# Nanobody substitutions against propionate kinase

The target is propionate kinase from Gammaproteobacteria: MGISGLSSDLRVLEQAWHEGHARARLAIKTFVHRIARHIAGHAAALQRLDGIIFTGGIGENSVLIRRLVSERLAVFGLAMDAARNQQPNSAGERLISADGSRVRCAVIPTNEERMIALDAIRLGRIHTAVALA

The starting nanobody, numbered sequentially like the target: QVQLQESGGGLVQAGGSLRLSCAASGSISSIIEMGWYRQAPGKQRELLASINFGGLTEYADSVKDRFTISRDNAKNTVYLQINSLKPEDTAVYYCNSEILLRGRRFGDYWGQGTQVTVSS

Computed backbone of the complex, before any changes:
């Protein structure tokens, strides 16, 4: 595991998740459900979901949170590639969805905000961005 | 509404085995994850094993050589085979399920708990 960009509070909570503590798992799932519901709400309003971008401190650095959110979006056809999702943030912008996924999913470091805007303009669509602090 | 129905607990001698079952019923669009937890007196409820919609399992280190989780998707039922039981495994065992409800709402549900008591 490389150097974590996660807050110490999240790092402790994720450790408690891995230790099986029910309260930590509930706290993380509650956070994950808020994100998944937010994305699903946008998808319902637009009647499509083409792509998901994880960014911000949590989005770039938490393998666990990205996995859990993606699992709750499988109904939209999102399939995550576990090995791609485990790549370190030092790899930069990276696709983490599986090749057969109907929904593209990527991690984009926050220092690439211009690239996000250009992708949205080029595609003529609204991308759902998940900026996790 | 969703209900989790647990069965299979009881009193067993050390070294023995039990098989716990938990069936989910109600207004379920899909089951995202099912799992087994336990809580001994004075302790926090802890995960023992979980299985998600894709068959990925997770085990607590303390039990991974002795406990096996499995799932019958057609019955929305999860099983926990608990072998080589020790007195320290004495606890109330709870089924938990994370479920996508109709209308795209997430629910997190618990069973009533079943007592497992291991005598020496």
């Amino acid at each position: 595991m490389g150097i974590s960009g996660l807050s110490s509070d999240l790092r402790v909570l994720e450790q408690a998740w891995h230790e099986g503590h029910a309260r930590a798992r509930l706290a993380i799932k509650t956070f994950v459900h808020r994100i998944a519901r937010h994305i699903a709400g946008h998808a319902a309003a637009l009647q499509r979901l083409d792509g998901i971008i994880f960014t911000g401190g949590i989005g770039e650095n938490s393998v666990l949170i990205r996995r859990l959110v993606s699992e709750r979006l499988a109904v939209f056809g999102l399939a995550m590639d576990a090995a791609r999702n485990q790549q370190p943030n030092s790899a930069g912008e990276r696709l983490i969805s599986a090749d057969g996924s109907r929904v593209r999913c990527a991690v984009i470091p926050t220092n690439e905000e211009r690239m996000i805007a250009l992708d949205a303009i080029r595609l003529g669509r609204i991308h759902t961005a998940v900026a996790l602090a | 509404q969703v209900q989790l129905q647990e069965s299979g607990g009881g009193l067993v001698q050390a070294g023995g085995s039990l098989r716990l079952s938990c069936a989910a019923s109600g207004s379920i669009s899909s089951i995202i994850e099912m799992g087994w937890y336990r809580q001994a007196p004075g302790k926090q409820r802890e995960l023992l094993a979980s299985i998600n919609f894709g068959g990925l399992t997770e085990y607590a280190d303390s039990v991974k050589d002795r406990f096996t989780i499995s799932r019958d998707n057609a019955k929305n039922t999860v099983y926990l085979q608990i072998n080589s039981l020790k007195p320290e495994d004495t606890a109330v065992y709870y089924c938990n399920s994370e479920i996508l409800l109709r209308g795209r709402r997430f629910g997190d549900y618990w069973g009533q708990g079943t007592q497992v008591t291991v005598s020496s």

All structures, and all verdicts on binding, are computed rather than measured.

## F106Y + D108F

In the binder's CDR3 loop, Phe106 rests against target His33, Ala36, Arg37 and Arg72, while Asp108 grazes target Lys29. What happens with aromatic rings at both positions?

Result: The candidate outperforms the start in silico and becomes the running best. Tyr106 keeps only His33, but Phe108 packs against Leu26 and Lys29. Covering leucine and the lysine's hydrocarbon stem plausibly helps, though neither substitution is tested alone.

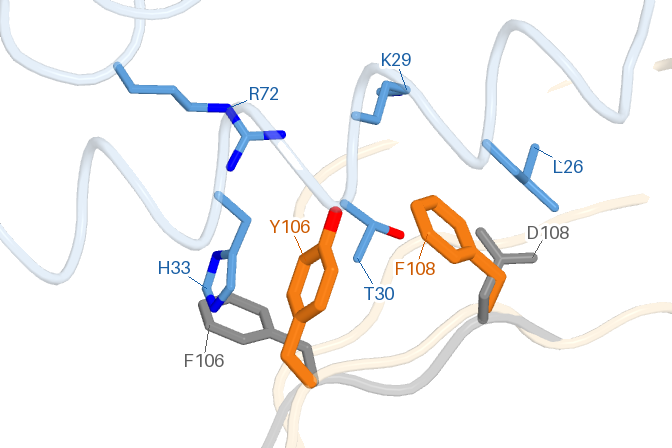
F106Y + D108F near target Leu26, Lys29 and His33, with the old binder overlaid on the new pose (old side chains gray, new orange, target blue). Dashes in these pictures mark polar contacts in a single prediction; the text goes by what most predictions agree on, which may be fewer bonds.

## E33R + Y106P

Binder Glu33, in CDR1, forms salt bridges with target Arg25 and Lys29; Tyr106 touches target His33. Can arginine and proline replace them?

Result: Predicted binding is far weaker. No reliable pose emerges. Arginine probably repels the former partners of Glu33, and proline may also hurt.

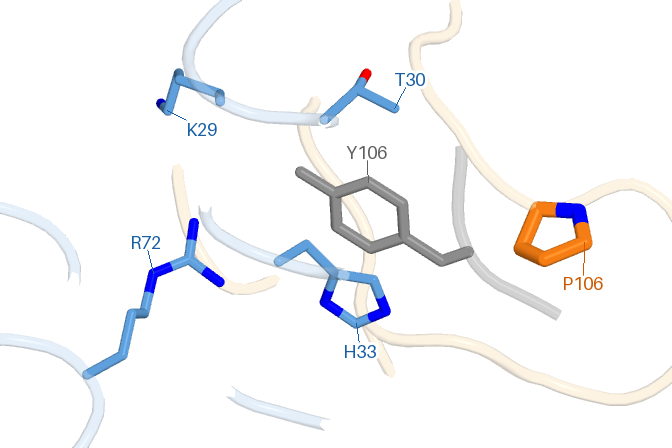
Y106P overlaid on the earlier pose, near target Lys29 and His33.

## E98V + F108L

CDR3's Glu98 pairs with target Lys29 and Arg72, and Phe108 covers target Leu26 and Lys29. Will aliphatic side chains serve?

Result: The candidate underperforms badly in silico. The binder shifts, with Val98 on target Leu26 and Leu108 on Ala22, Arg23 and Leu26. Losing both charge pairing and ring packing at Lys29 is a likely cause.

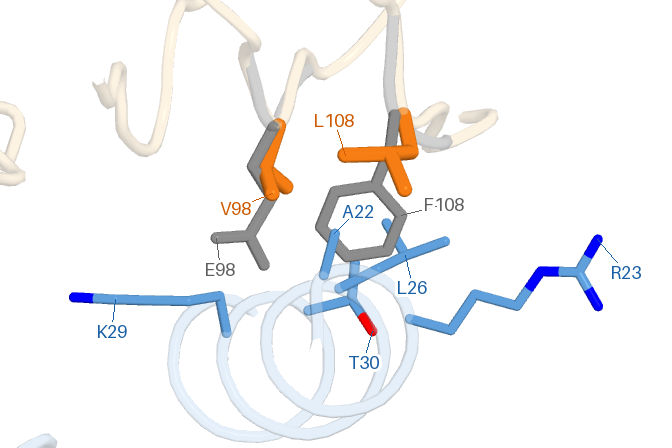
E98V + F108L near target Ala22, Leu26 and Lys29, with the old binder overlaid on the new pose.

## S50M + Y106P

CDR2's Ser50 hydrogen-bonds to target Arg25, and Tyr106 lies against target His33. How do methionine and proline compare?

Result: The candidate is predicted to bind much more weakly. Both new residues touch the same partners, but framework Tyr37 and Arg45 lose their hold on target Arg25 and Ala22, respectively. Methionine may crowd the site, or proline may distort CDR3.

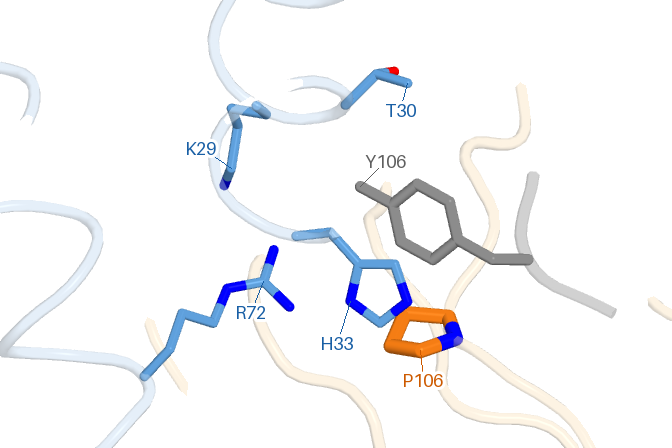
Y106P near target Lys29 and His33.

## L101G + R104G

Neither Leu101 nor Arg104 in CDR3 touches the target consistently. Does trimming both to glycine matter?

Result: Tighter binding is predicted, and this becomes the running best. The glycines make no lasting contact either, so contacts do not explain the gain. Perhaps the loop settles more easily, or shedding a positive charge suits this basic surface.

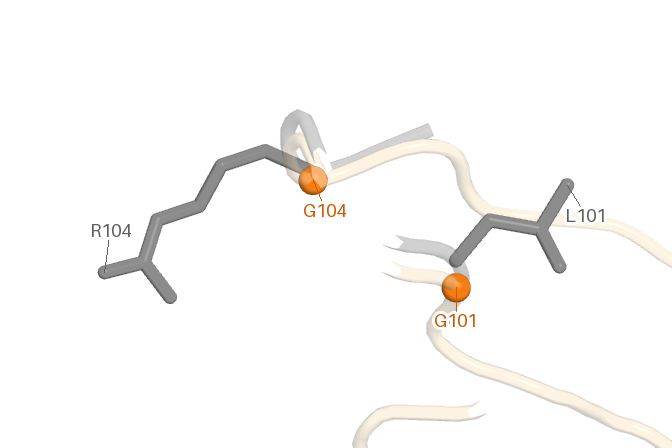
L101G + R104G, with no target residue close enough to draw.

## Y106H + F108I

Binder Tyr106 now hydrogen-bonds to the backbone of target Lys29 besides touching His33; Phe108 covers target Leu26 and Lys29. Are histidine and isoleucine adequate replacements?

Result: In silico, the candidate falls far behind the running best. The packing partners remain, but the backbone hydrogen bond disappears, as do the binder's Ser50 bond to Arg25 and Glu98 bridge to Lys29. The smaller side chains may fit less snugly.

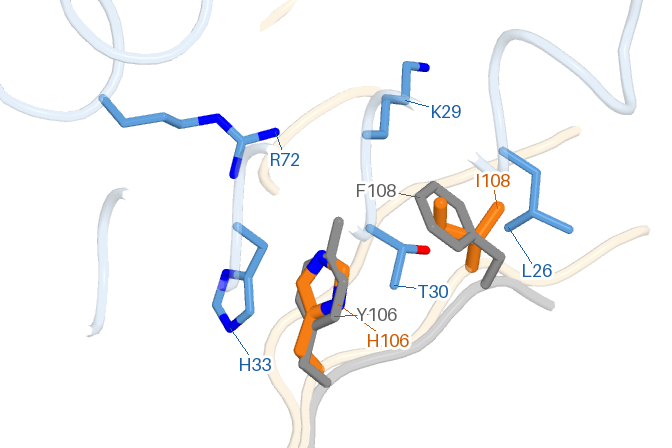
Y106H + F108I near target Leu26, Lys29 and His33.

## Y106F + F108E

Binder Tyr106 bonds to the backbone of target Lys29, and Phe108 packs against that lysine and Leu26. What about removing the hydroxyl and adding an acid?

Result: Predicted binding drops sharply. Glu108 does form a salt bridge with Lys29, and Phe106 touches target His33, Arg37 and Arg72. An exposed charge pair apparently cannot repay the lost ring and hydrogen bond.

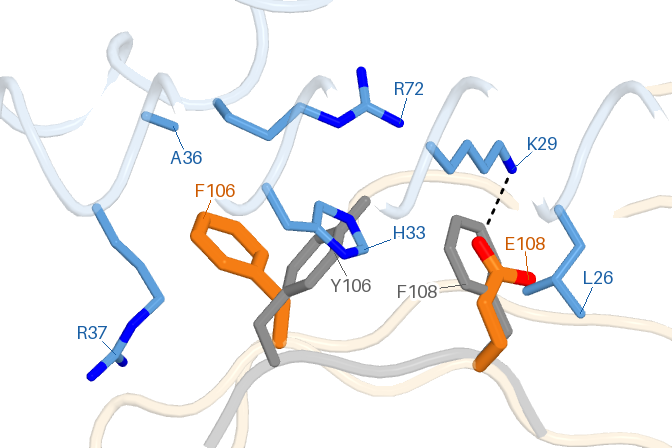
Y106F + F108E near target Leu26, Lys29 and His33, with the old binder overlaid on the new pose.

## E58K + F108W

CDR2's Glu58 pairs with target Arg25, while Phe108 covers target Leu26 and Lys29. How do a reversed charge and a larger ring fare?

Result: The candidate underperforms by a wide margin in silico. Trp108 keeps both partners, but Lys58 loses the salt bridge and sits near target Arg67. Charge reversal is the likelier culprit, although tryptophan cannot be cleared.

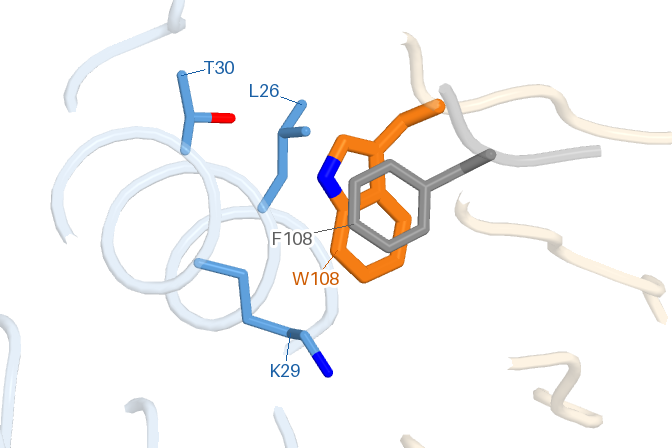
F108W near target Leu26, Lys29 and Thr30.

## S50A + E58D

Binder Ser50 and Glu58 both engage target Arg25, through a hydrogen bond and a salt bridge. What if both shrink?

Result: This candidate is predicted to bind more tightly and becomes the running best. Ala50 only brushes Arg25, while Asp58 keeps the bridge. Binder Ile32, Gln44 and Leu56 gain contacts with target Arg72, His21 and Glu71, respectively, though Glu98 loses its bridge to Arg72. The shorter pair may let the surfaces settle closer.

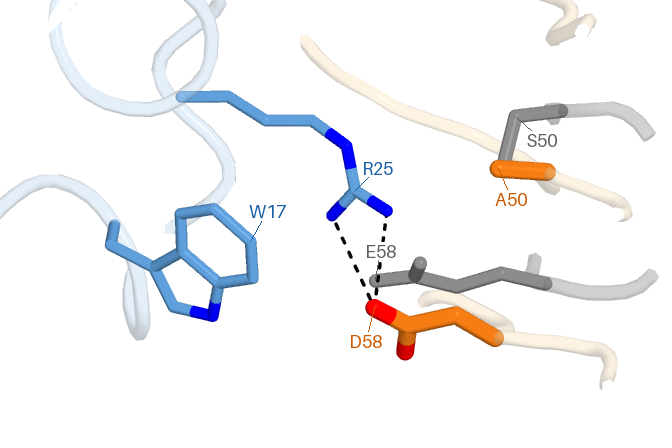
S50A + E58D near target Trp17 and Arg25.

## Y106V + F108G

Together, binder Tyr106 and Phe108 cover target Leu26, Lys29, Thr30 and His33. Can valine and glycine stand in for the rings?

Result: Much weaker binding is predicted. Neither replacement holds a contact, and binder Ile32, Tyr37 and Arg45 lose packing too. The rings therefore seem to steady the wider interface.

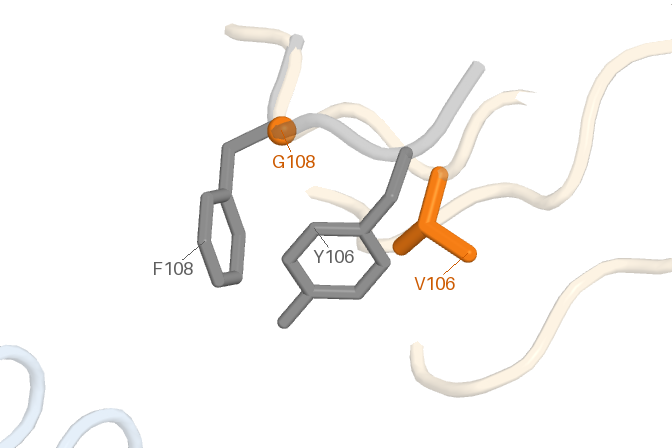
Y106V + F108G, with the old binder overlaid on the new pose and no target residue close enough to draw.

## D58E + Y106F

Binder Asp58 pairs with target Arg25; Tyr106 bonds to the target's Lys29 backbone and touches Thr30 and His33. What does restoring both starting residues do?

Result: The candidate underperforms the running best in silico. Glu58 keeps the bridge, but Phe106 retains only His33, and the recently gained Ile32, Gln44 and Leu56 contacts vanish. Both the hydroxyl and the shorter acid may matter.

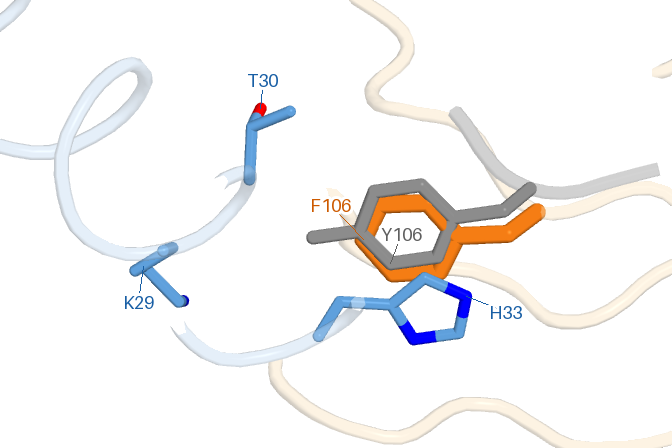
Y106F near target Lys29, Thr30 and His33.

## E33Y + F108I

Binder Glu33 bridges target Arg25 and Lys29, and Phe108 covers target Leu26 and Lys29. Will tyrosine and isoleucine do?

Result: The candidate is predicted to bind far more weakly. Its pose cannot be placed with confidence. Neutral tyrosine cannot form the salt bridges, which probably compounds the loss of the ring at 108.

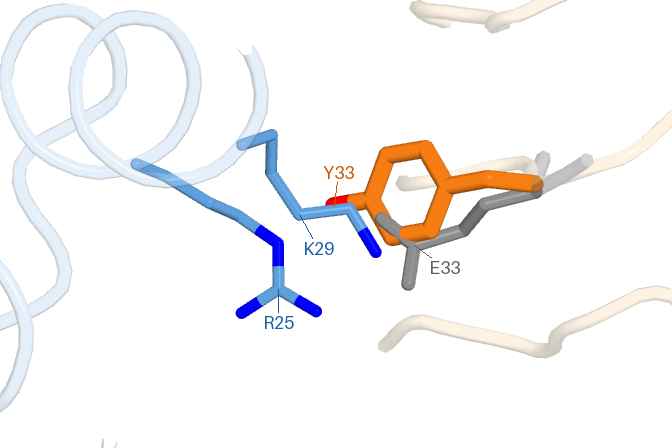
E33Y overlaid on the earlier pose, near target Arg25 and Lys29.

## D58E + F108E

Binder Asp58 pairs with target Arg25, and Phe108 lies over target Leu26 and Lys29. How does glutamate fare at both?

Result: It underperforms heavily in silico. Glu58 keeps its bridge, but Glu108 touches only Leu26, and framework contacts with target Ala22 and Arg25 are lost. With Tyr106 intact this time, suspicion falls mainly on the missing Phe108 ring.

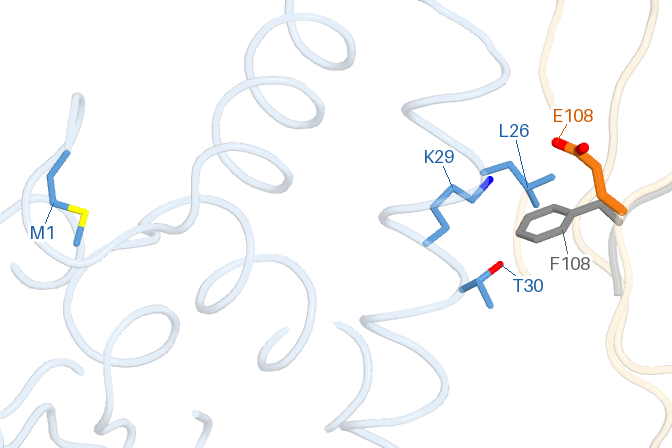
F108E near target Leu26, Lys29 and Thr30.

## Y106F + F108E with Ala50 and Asp58

Binder Tyr106 still holds target Lys29, Thr30 and His33, and Phe108 covers Leu26 and Lys29. Does this pair of substitutions behave differently with the revised CDR2?

Result: Predicted binding is again far weaker. Glu108 pairs with Lys29 but leaves Leu26, and Phe106 regains its starting partners. The pose shifts, bringing binder Glu33 near target Glu71, where like charges may add a penalty.

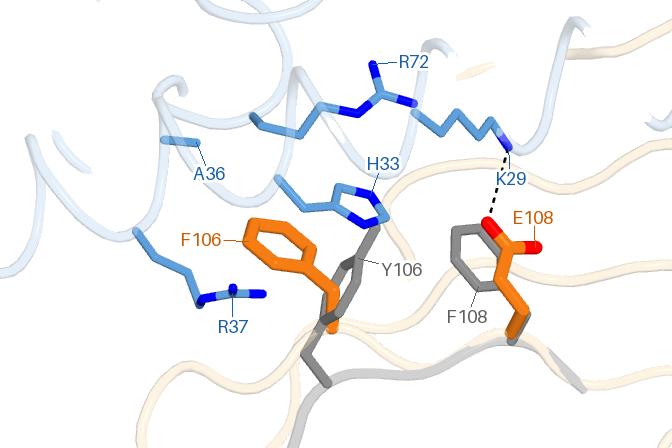
Y106F + F108E near target Lys29, His33 and Arg37, with the old binder overlaid on the new pose.

## A50Y + Y106S

Binder Ala50 skims target Arg25, while Tyr106 engages target Lys29, Thr30 and His33. What if the first grows and the second shrinks?

Result: The candidate underperforms severely in silico. No dependable pose is found. Tyrosine may overfill the space beside Arg25, while serine probably lacks the reach to replace Tyr106.

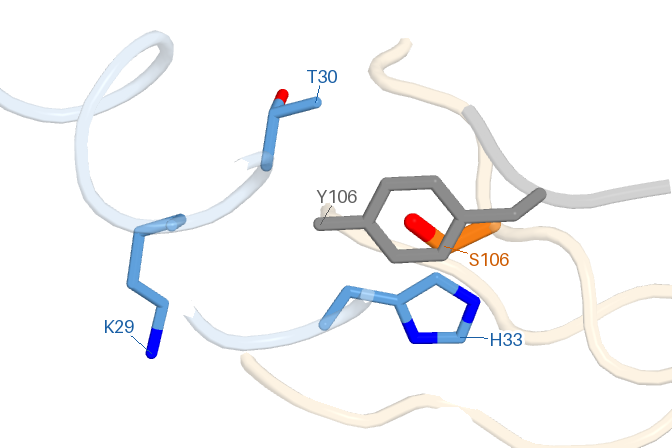
Y106S overlaid on the earlier pose, near target Lys29, Thr30 and His33.

## E33G + F108Y

Binder Glu33 pairs with target Arg25 and Lys29; Phe108 packs against target Leu26 and Lys29. What follows from removing the acid and adding a hydroxyl?

Result: Binding is predicted to weaken greatly. The pose is uncertain, as with every Glu33 replacement tried. That pattern suggests the lost acid matters more than the modest change at 108.

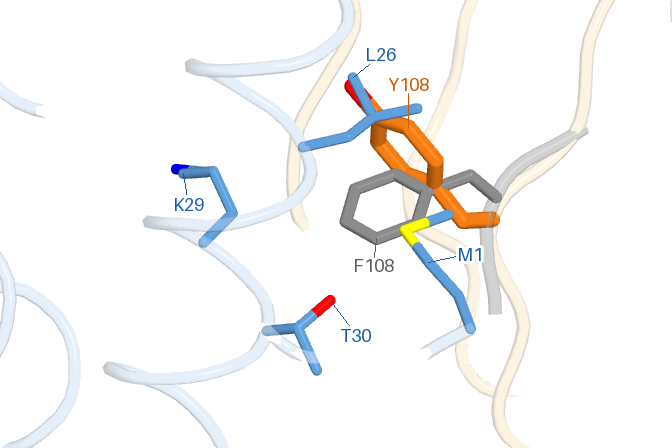
F108Y overlaid on the earlier pose, near target Leu26, Lys29 and Thr30.

## What this target wants

The best design carries S50A + E58D + L101G + R104G + F106Y + D108F. It far outperforms the start in silico, with a confidently modelled interface.

Its sequence: QVQLQESGGGLVQAGGSLRLSCAASGSISSIIEMGWYRQAPGKQRELLAAINFGGLTDYADSVKDRFTISRDNAKNTVYLQINSLKPEDTAVYYCNSEILGRGGRYGFYWGQGTQVTVSS

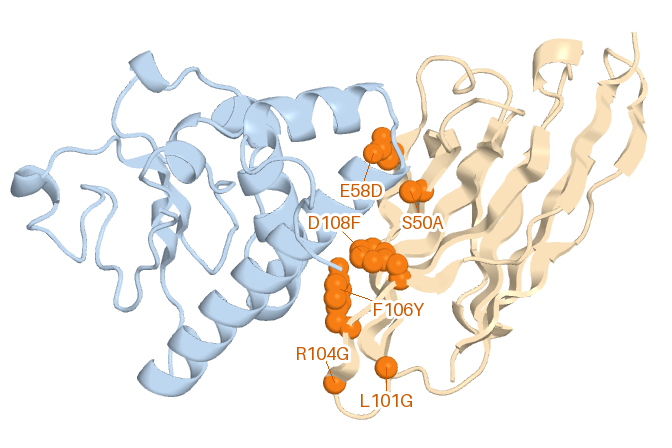
The final complex, target pale blue and binder pale orange, with side chains that differ from the start as orange spheres.

The predictions favor acids facing the target's basic helix: binder Glu33 for Arg25 and Lys29, Asp58 for Arg25, and Glu98 for Lys29. They favor aromatic cover alongside, with Phe108 over target Leu26 and Lys29, and Tyr106 against Thr30 and His33 while bonding to the Lys29 backbone. Small residues suit position 50, and glycines suit 101 and 104.

Framework Tyr37, Gln44, Arg45, Leu47 and Trp110 hold the target between Gly20 and Leu26, partly through backbone hydrogen bonds. Hydrophobic Ile32 and Leu56 rest on target Arg72 and Glu71.

The predictions disfavor losing the acids, adding bulk at 50, shrinking either ring, or putting an acid at 108 even when it forms a salt bridge. Because every substitution came paired with another, these preferences for individual positions remain inferences.